Substitutions in a nanobody against a HigA2-like protein

The target was a HigA2-like helix-turn-helix domain-containing protein.

Target sequence: MSTARATATADQLDPPRSSPDLEVRELEKRTRLMRIITRLIAVSDLGSREIARRAGLPVQKISDLLAGRLEHLGVDELHALRRTLELEAP

Starting nanobody and first reference, numbered sequentially along the chain: DVQLQASGGGSVQAGGSLRLSCVASQNILIFISTGWYRQVPGSQRERVALITAVGIIYAGSVEGRFTISRDNAKNSIYLQMNNLKPEDSAVYYCRARQFGQYWGQGTQVTVSS

Computed backbone of the complex, before any changes:
Amino acid sequence: MSTARATATADQLDPPRSSPDLEVRELEKRTRLMRIITRLIAVSDLGSREIARRAGLPVQKISDLLAGRLEHLGVDELHALRRTLELEAP
Amino acid sequence: DVQLQASGGGSVQAGGSLRLSCVASQNILIFISTGWYRQVPGSQRERVALITAVGIIYAGSVEGRFTISRDNAKNSIYLQMNNLKPEDSAVYYCRARQFGQYWGQGTQVTVSS
């Protein structure tokens, strides 16, 4: 969802904590990471439990990723998964 | 619970061809990758060919000689192996990947010089 939060013209009001454009950019970043990680899992020789163990994450995070449940996956968790899979050696 | 049944191995002379088949017990479209690995005694399994959502991947040593394909109606994955070399001798395994990994029984390919 693309939303822009209008800033009130009276700047004395509480500033917004975040903007809708930042939330959209964050979601796009997570989606790109999810697609990269799914490709890496597809070619990996490691089982999902071992991937999770090496990334320091609960195994449910692999299931969430493959199901597209991005709301259960933080950017730091996605980076940990990507790093784990890219450092995998035979 | 997915079962994979591989077949089509055998003995051929160098330059020959073989076609491996792998039949899955479930619809193969549910997997994020399907394909073939091979293993010689004392070595790790090596990836030979995979079909993934982003394309087909071949090991460099087989590119141009092997062709992976699938038939969704038959829940089958195939590996056409042409211009076989003695270095291609191995046990070949099919693999399907989703959350879990599923492996078929191996089928032996032996290429004599």
């Amino acid at each position: 969802m693309s939303t822009a939060r209008a800033t009130a013209t009276a700047d004395q009001l509480d500033p917004p904590r975040s903007s809708p454009d930042l939330e959209v950019r964050e979601l796009e970043k997570r989606t790109r990471l999810m697609r990269i990680i799914t490709r890496l899992i597809a070619v990996s020789d490691l089982g999902s439990r071992e991937i999770a163990r090496r990334a320091g994450l609960p195994v449910q995070k692999i299931s969430d990723l493959l199901a597209g449940r991005l709301e259960h996956l933080g950017v730091d968790e996605l980076h940990a998964l990507r790093r784990t899979l890219e450092l995998e050696a035979p | 619970d997915v079962q994979l049944q591989a077949s089509g191995g055998g003995s051929v002379q160098a330059g020959g061809s073989l076609r491996l088949s792998c039949v899955a017990s479930q619809n193969i479209l549910i997997f994020i990758s399907t394909g073939w690995y091979r293993q010689v005694p004392g070595s790790q399994r090596e990836r030979v060919a995979l079909i993934t959502a982003v394309g087909i991947i071949y090991a460099g040593s087989v590119e141009g000689r092997f062709t992976i394909s699938r038939d969704n109606a038959k829940n089958s994955i195939y590996l056409q192996m042409n211009n076989l070399k003695p270095e291609d001798s191995a046990v070949y395994y099919c693999r399907a990947r989703q959350f879990g990994q599923y492996w078929g029984q191996g089928t032996q390919v032996t290429v004599s010089s």

Every structure and outcome here was predicted by computation, not measured.

The first design carried R95Q in the binder's CDR3, where arginine hydrogen-bonded to the backbone of target A42 and S44. Incorporating it was predicted to reduce affinity sharply. No reliable binding pose emerged. Glutamine can donate hydrogen bonds, so the missing property was probably reach or positive charge.

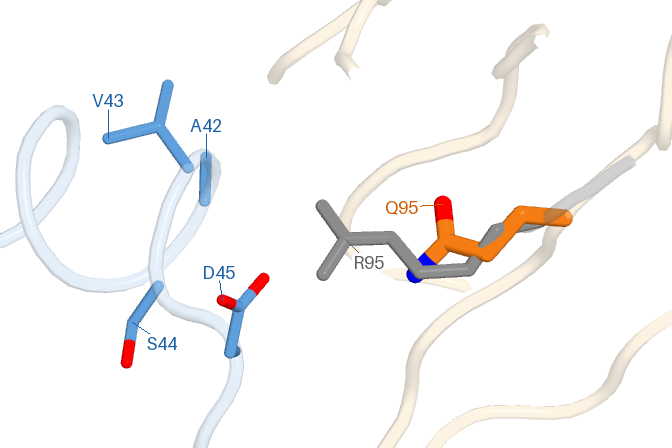
R95Q near target A42, S44 and D45, with the old side chain gray, the new one orange and target residues blue. Dashes in these pictures mark polar contacts in a single prediction; only those that persist from model to model count as bonds in the text.

The binder was next altered by F99I, replacing a CDR3 residue that lay against target S48, V59, I62 and S63 and bonded to S48 through its backbone. Its predicted grip was greatly loosened. The pose became uncertain, perhaps because a compact, branched side chain could not cover that patch as the flat ring had.

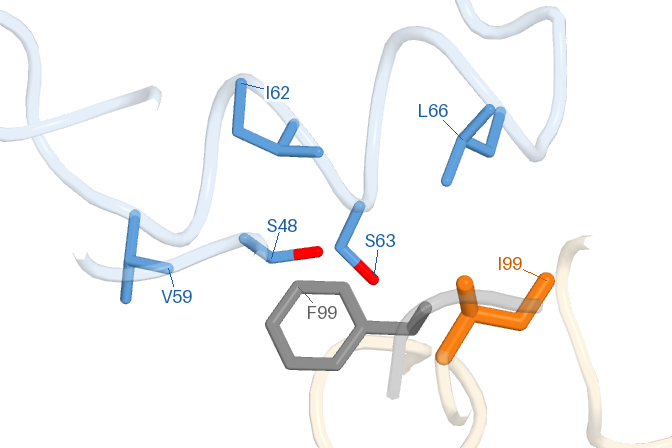
F99I beside target S48, V59, I62 and S63.

S33D and R97K came together. Binder S33, in CDR1, touched target A42 and bonded to its backbone, while R97, in CDR3, bonded to target S48 and the L46 backbone. Against the reference, this design lost on predicted affinity. It could not be placed reliably. Aspartate may have been unwelcome near a backbone carbonyl, but the two effects were not separated.

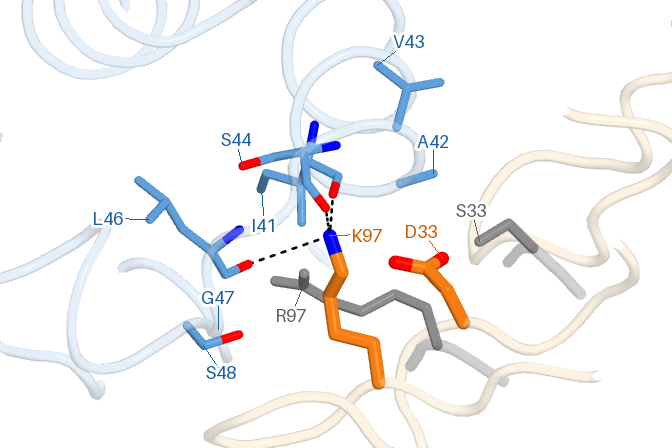
S33D and R97K with target A42, L46 and S48.

S33I and L50Y changed the binder's serine on target A42 and a CDR2 leucine resting on target V43. Carrying both, the modelled complex appeared far less stable than the reference. Its contacts were unresolved, though either larger side chain could have crowded the target helix.

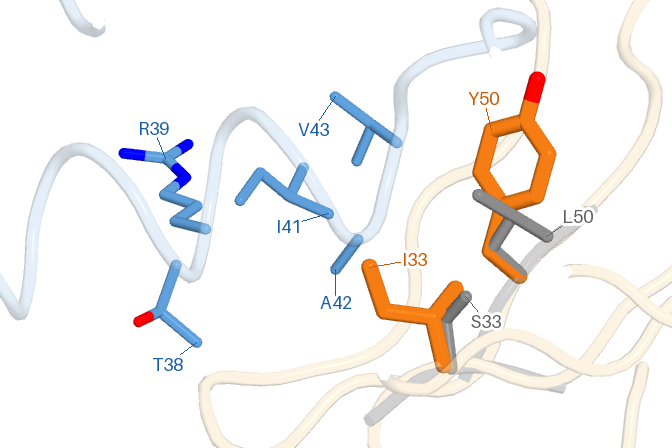
S33I and L50Y overlaid on the reference pose, near target A42 and V43.

L50F and F99N altered the binder's contacts with target V43 and the patch around I62, respectively. This design was predicted to bind much more weakly than the reference. No dependable pose was found. Small, polar asparagine seemed a poor substitute for a ring, although added bulk at binder position 50 may also have mattered.

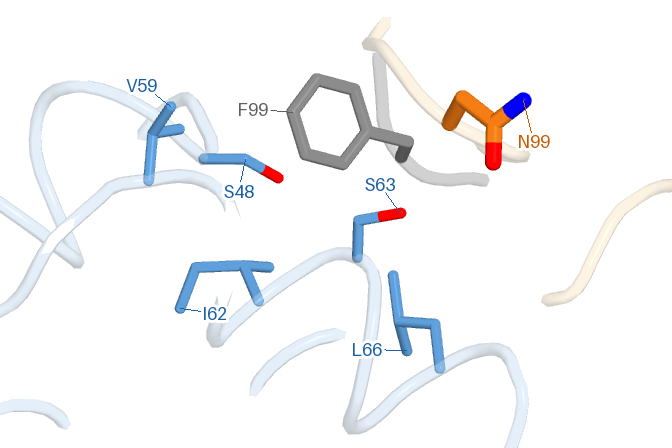
F99N overlaid on the reference pose, near target V59, I62 and S63.

R97M alone replaced the binder arginine that bonded to target L46 and S48. Binding was expected to be far weaker than the reference's. The geometry was uncertain, but methionine is long, uncharged and unable to donate side-chain hydrogen bonds, suggesting that length was not enough.

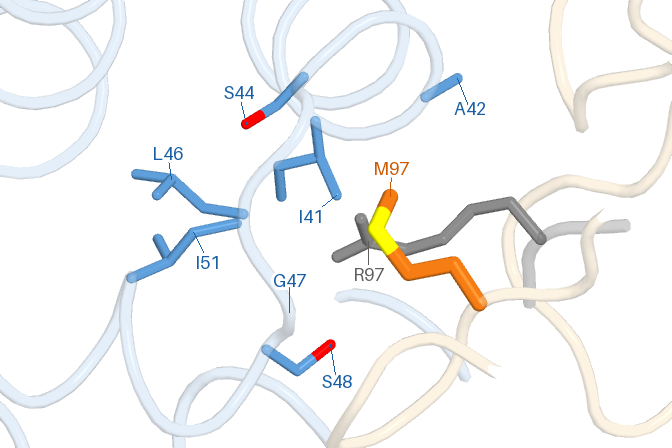
R97M beside target L46, G47 and S48.

R95N and Q101L changed two CDR3 residues that bonded to the target backbone, the first at A42 and S44, the second at D45. Incorporating them reduced predicted affinity. No clear pose remained. Asparagine may have been too short, and leucine has no polar tip, so either could have been responsible.

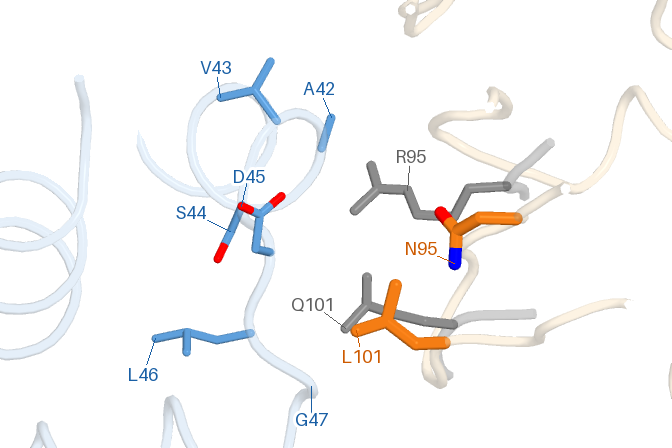
R95N and Q101L with target A42, S44 and D45.

The binder was then altered by R97Y, again at the contact with target L46 and S48. Its modelled grip slackened greatly. The new contacts could not be established. Tyrosine's hydroxyl can donate a hydrogen bond, but a rigid, neutral ring probably suited this target loop less than a flexible cation did.

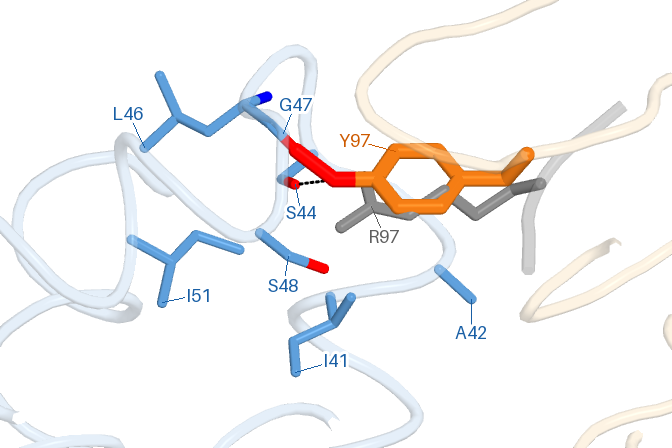
R97Y near target S44, L46 and S48.

S33V and V54T changed the binder's serine on target A42 and a CDR2 valine lying against target R39. Against the reference, the design lost heavily on computed affinity. Its placement was unreliable. Losing the serine hydroxyl was one plausible cause, and making binder position 54 more polar was another.

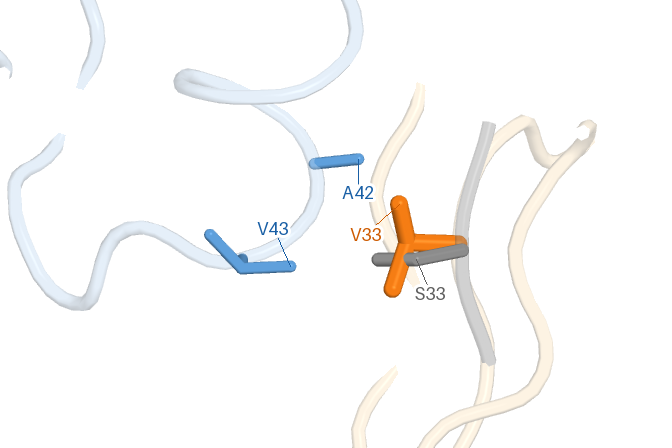
S33V overlaid on the reference pose, beside target A42 and V43.

I32L and S33I changed neighbours in CDR1. Binder I32 nestled against target T38, I41 and A42, next to the serine's bond to A42. With this pair, the predicted complex appeared less stable than the reference. It had no trustworthy pose, and the missing hydroxyl was again a suspect, alongside leucine's different branching.

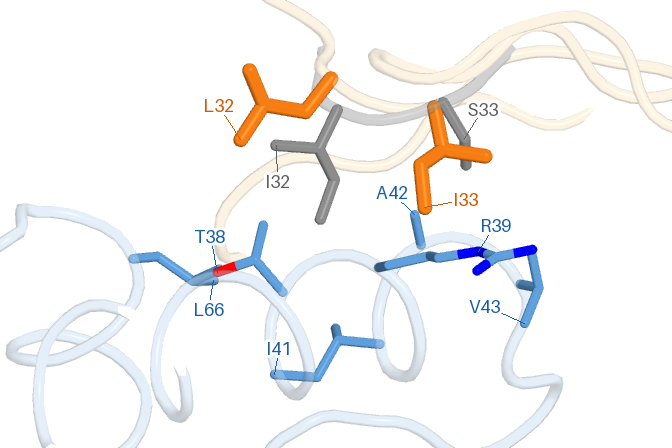
I32L and S33I overlaid on the reference pose, near target T38, I41 and A42.

G55E, still made on the starting nanobody, added a side chain at a CDR2 position with no consistent target contact. This design was predicted to bind far more tightly than the reference, and it became the new reference. Binder E55 formed a salt bridge with target R39, while binder R95 lost its bond to target A42. The new charge pair likely outweighed that loss.

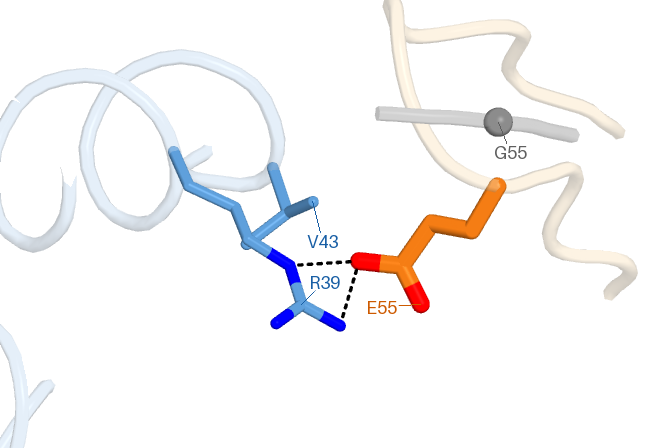
G55E beside target R39 and V43.

F99G removed the binder's ring from target S48, V59, I62 and S63. Binding was expected to be much weaker than the reference's. Glycine kept the backbone bond to target S48, and binder R97 gained contact with target I41, but the ring's packing vanished. This suggested that the side chain supplied much of the position's value.

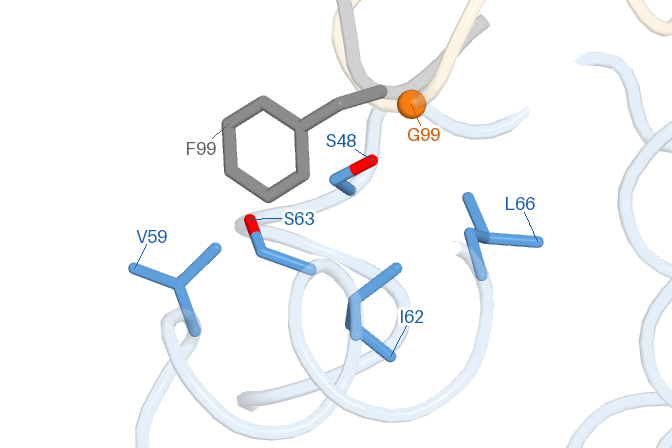
F99G with target S48, V59, I62 and S63.

R95T and F99Y changed the binder arginine bonded to the target S44 backbone and the ring beside target I62. Incorporating them lowered predicted affinity steeply. No convincing pose emerged. Since R95Q alone had been costly, tyrosine's extra hydroxyl could not be singled out for blame.

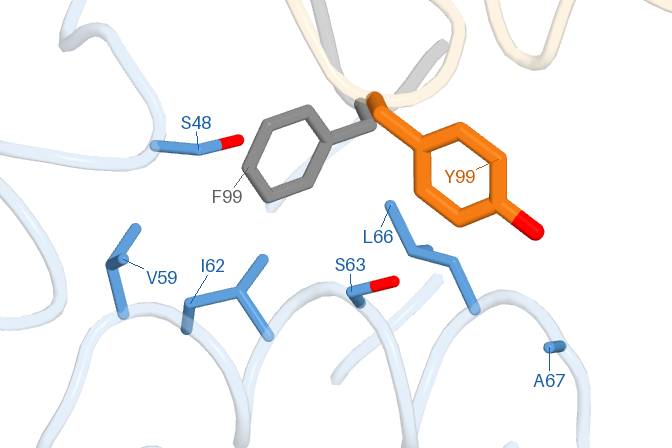
F99Y overlaid on the reference pose, near target V59, I62 and S63.

The binder was next altered by I57F and Q98G. In CDR2, I57 rested on target V43, while Q98 in CDR3 only grazed target S48 and L66. The predicted grip tightened, and both substitutions joined G55E in the reference. Each position kept its partners, and binder R95 regained its bond to target A42. The ring may have covered target V43 better, or glycine may have let CDR3 settle, but the contacts did not decide between these explanations.

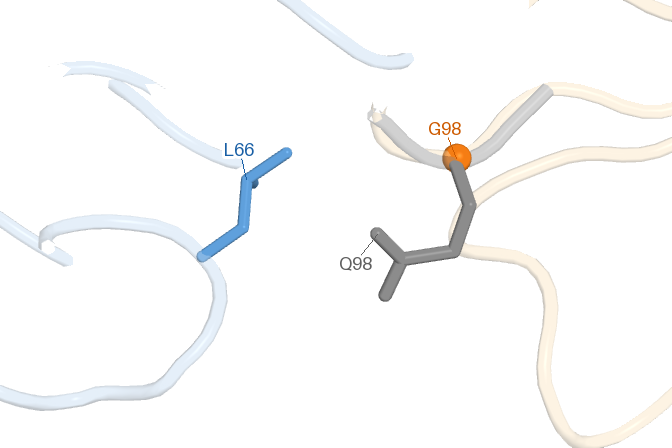
Q98G beside target L66.

F99Q and Q101N replaced the binder's ring near target I62 and its glutamine bonded to the target D45 backbone. Against the reference, this design lost by a wide margin on predicted affinity. Its contacts were uncertain. A polar amide probably suited the ring's patch poorly, and the shortening at binder position 101 may have added to the cost.

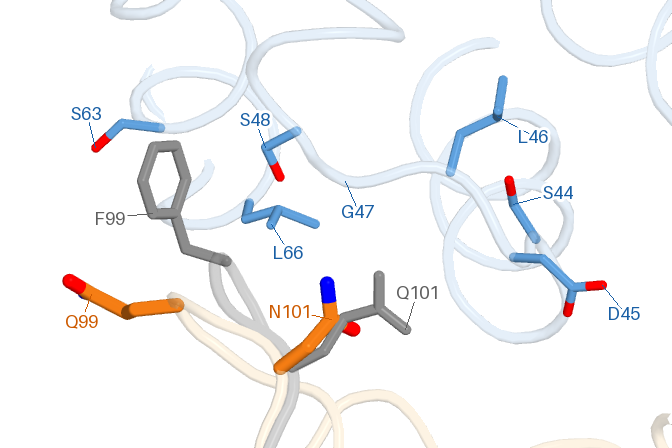
F99Q and Q101N overlaid on the reference pose, near target D45, S48 and S63.

I32D and T52V changed the binder's isoleucine on target T38, I41 and A42 and a CDR2 threonine also touching A42. Carrying them, the modelled complex appeared much less stable than the reference. No pose was well supported. Placing a charge against a largely nonpolar helix face was a likely penalty, though valine's share was unknown.

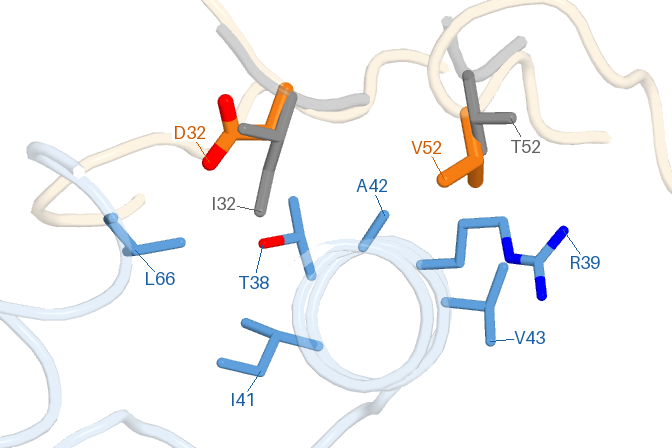
I32D and T52V overlaid on the reference pose, near target T38, I41 and A42.

R95K and R97K exchanged both CDR3 arginines. Binder R95 bonded to the target backbone at A42 and S44, and R97 by then bonded to it at S44 and L46, as well as to target S48. The design was predicted to bind more tightly than the reference, which it replaced.

Binder K95 traded the backbone bonds for a salt bridge with target D45. Binder K97 bonded to the backbone of target I41, S44 and L46 and lay against I41, while binder I32 lost contact with target T38. Lysine kept the positive charge, and its compact tip may have fitted better among the carbonyls. R97K had earlier lost in company with S33D, on a different reference, so neither lysine could take sole credit.

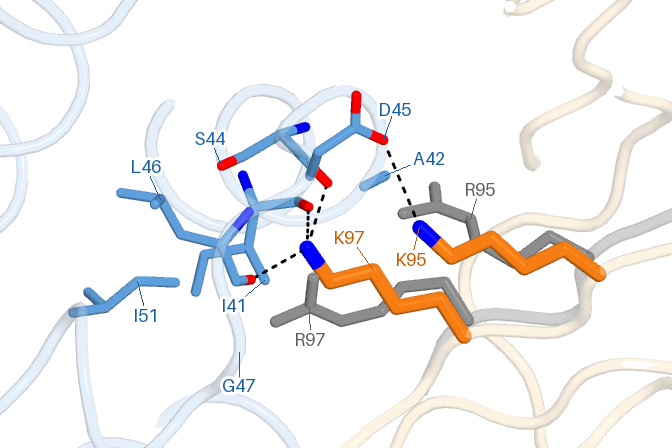
R95K and R97K with target I41, S44, D45 and L46.

K97Y and F99I replaced the binder lysine bonded to target I41, S44 and L46 and the ring beside target I62. Binding was expected to fall far below the reference's. The complex could not be modelled with confidence. Each new residue had been costly alone, probably through lost charge and lost packing, respectively.

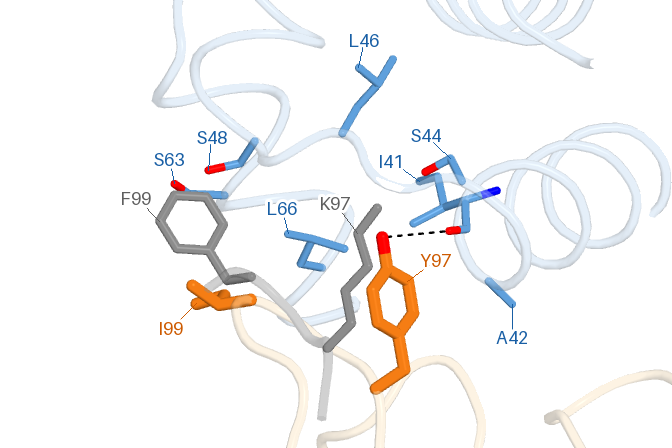
K97Y and F99I near target I41, L46, S48 and S63.

V54Y and F99L changed a binder valine that now only brushed target R39 and the ring covering target S48, V59, I62 and S63. Incorporating them reduced predicted affinity. Binder Y54 found no lasting contact. Binder L99 kept its backbone bond to target S48 but lay against only I62 and S63. Leucine seemed a partial stand-in for the ring, though its effect was not isolated.

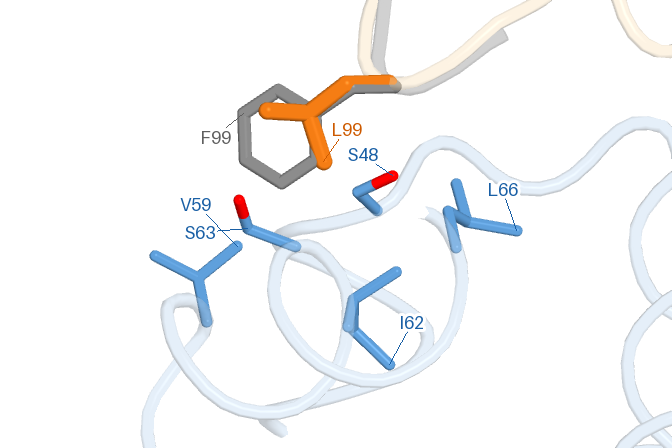
F99L beside target S48, V59, I62 and S63.

The best design overall carried G55E, I57F, R95K, R97K and Q98G. It had a confidently modelled interface and was predicted to bind far better than the starting nanobody.

Final sequence: DVQLQASGGGSVQAGGSLRLSCVASQNILIFISTGWYRQVPGSQRERVALITAVEIFYAGSVEGRFTISRDNAKNSIYLQMNNLKPEDSAVYYCKAKGFGQYWGQGTQVTVSS

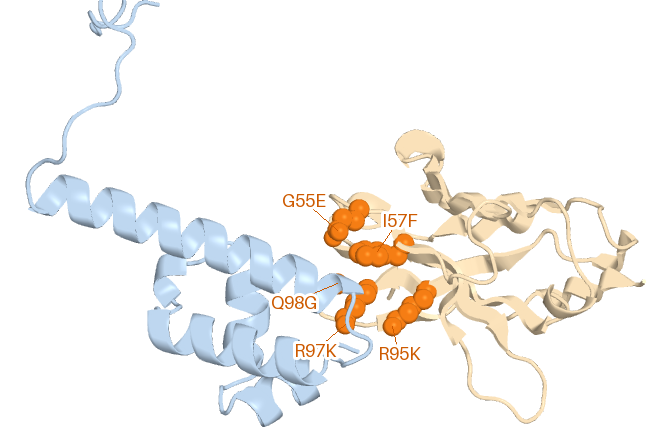
The final complex, with the target pale blue, the binder pale orange and side chains that differ from the start as orange spheres.

The predictions favored a binder that matched the target's charges, with E55 facing target R39 and K95 facing target D45, which framework Y37 and R47 also engaged. They favored a flexible cation at binder position 97 for the target backbone at I41, S44 and L46, and phenylalanine at 99 for the patch around target V59 and I62. Along the target helix, binder I32, T52, L50 and F57 covered I41 to V43, while binder S33 and Q101 supplied hydrogen bonds to the target backbone. Binder F57 and G98 were supported only as a pair, as were the two lysines.

The predictions most directly disfavored neutral residues at binder positions 95 and 97 and loss of the ring at 99. On the weaker evidence of combined substitutions, they also argued against replacing the binder's small, polar S33, enlarging L50 or putting an acid at position 32.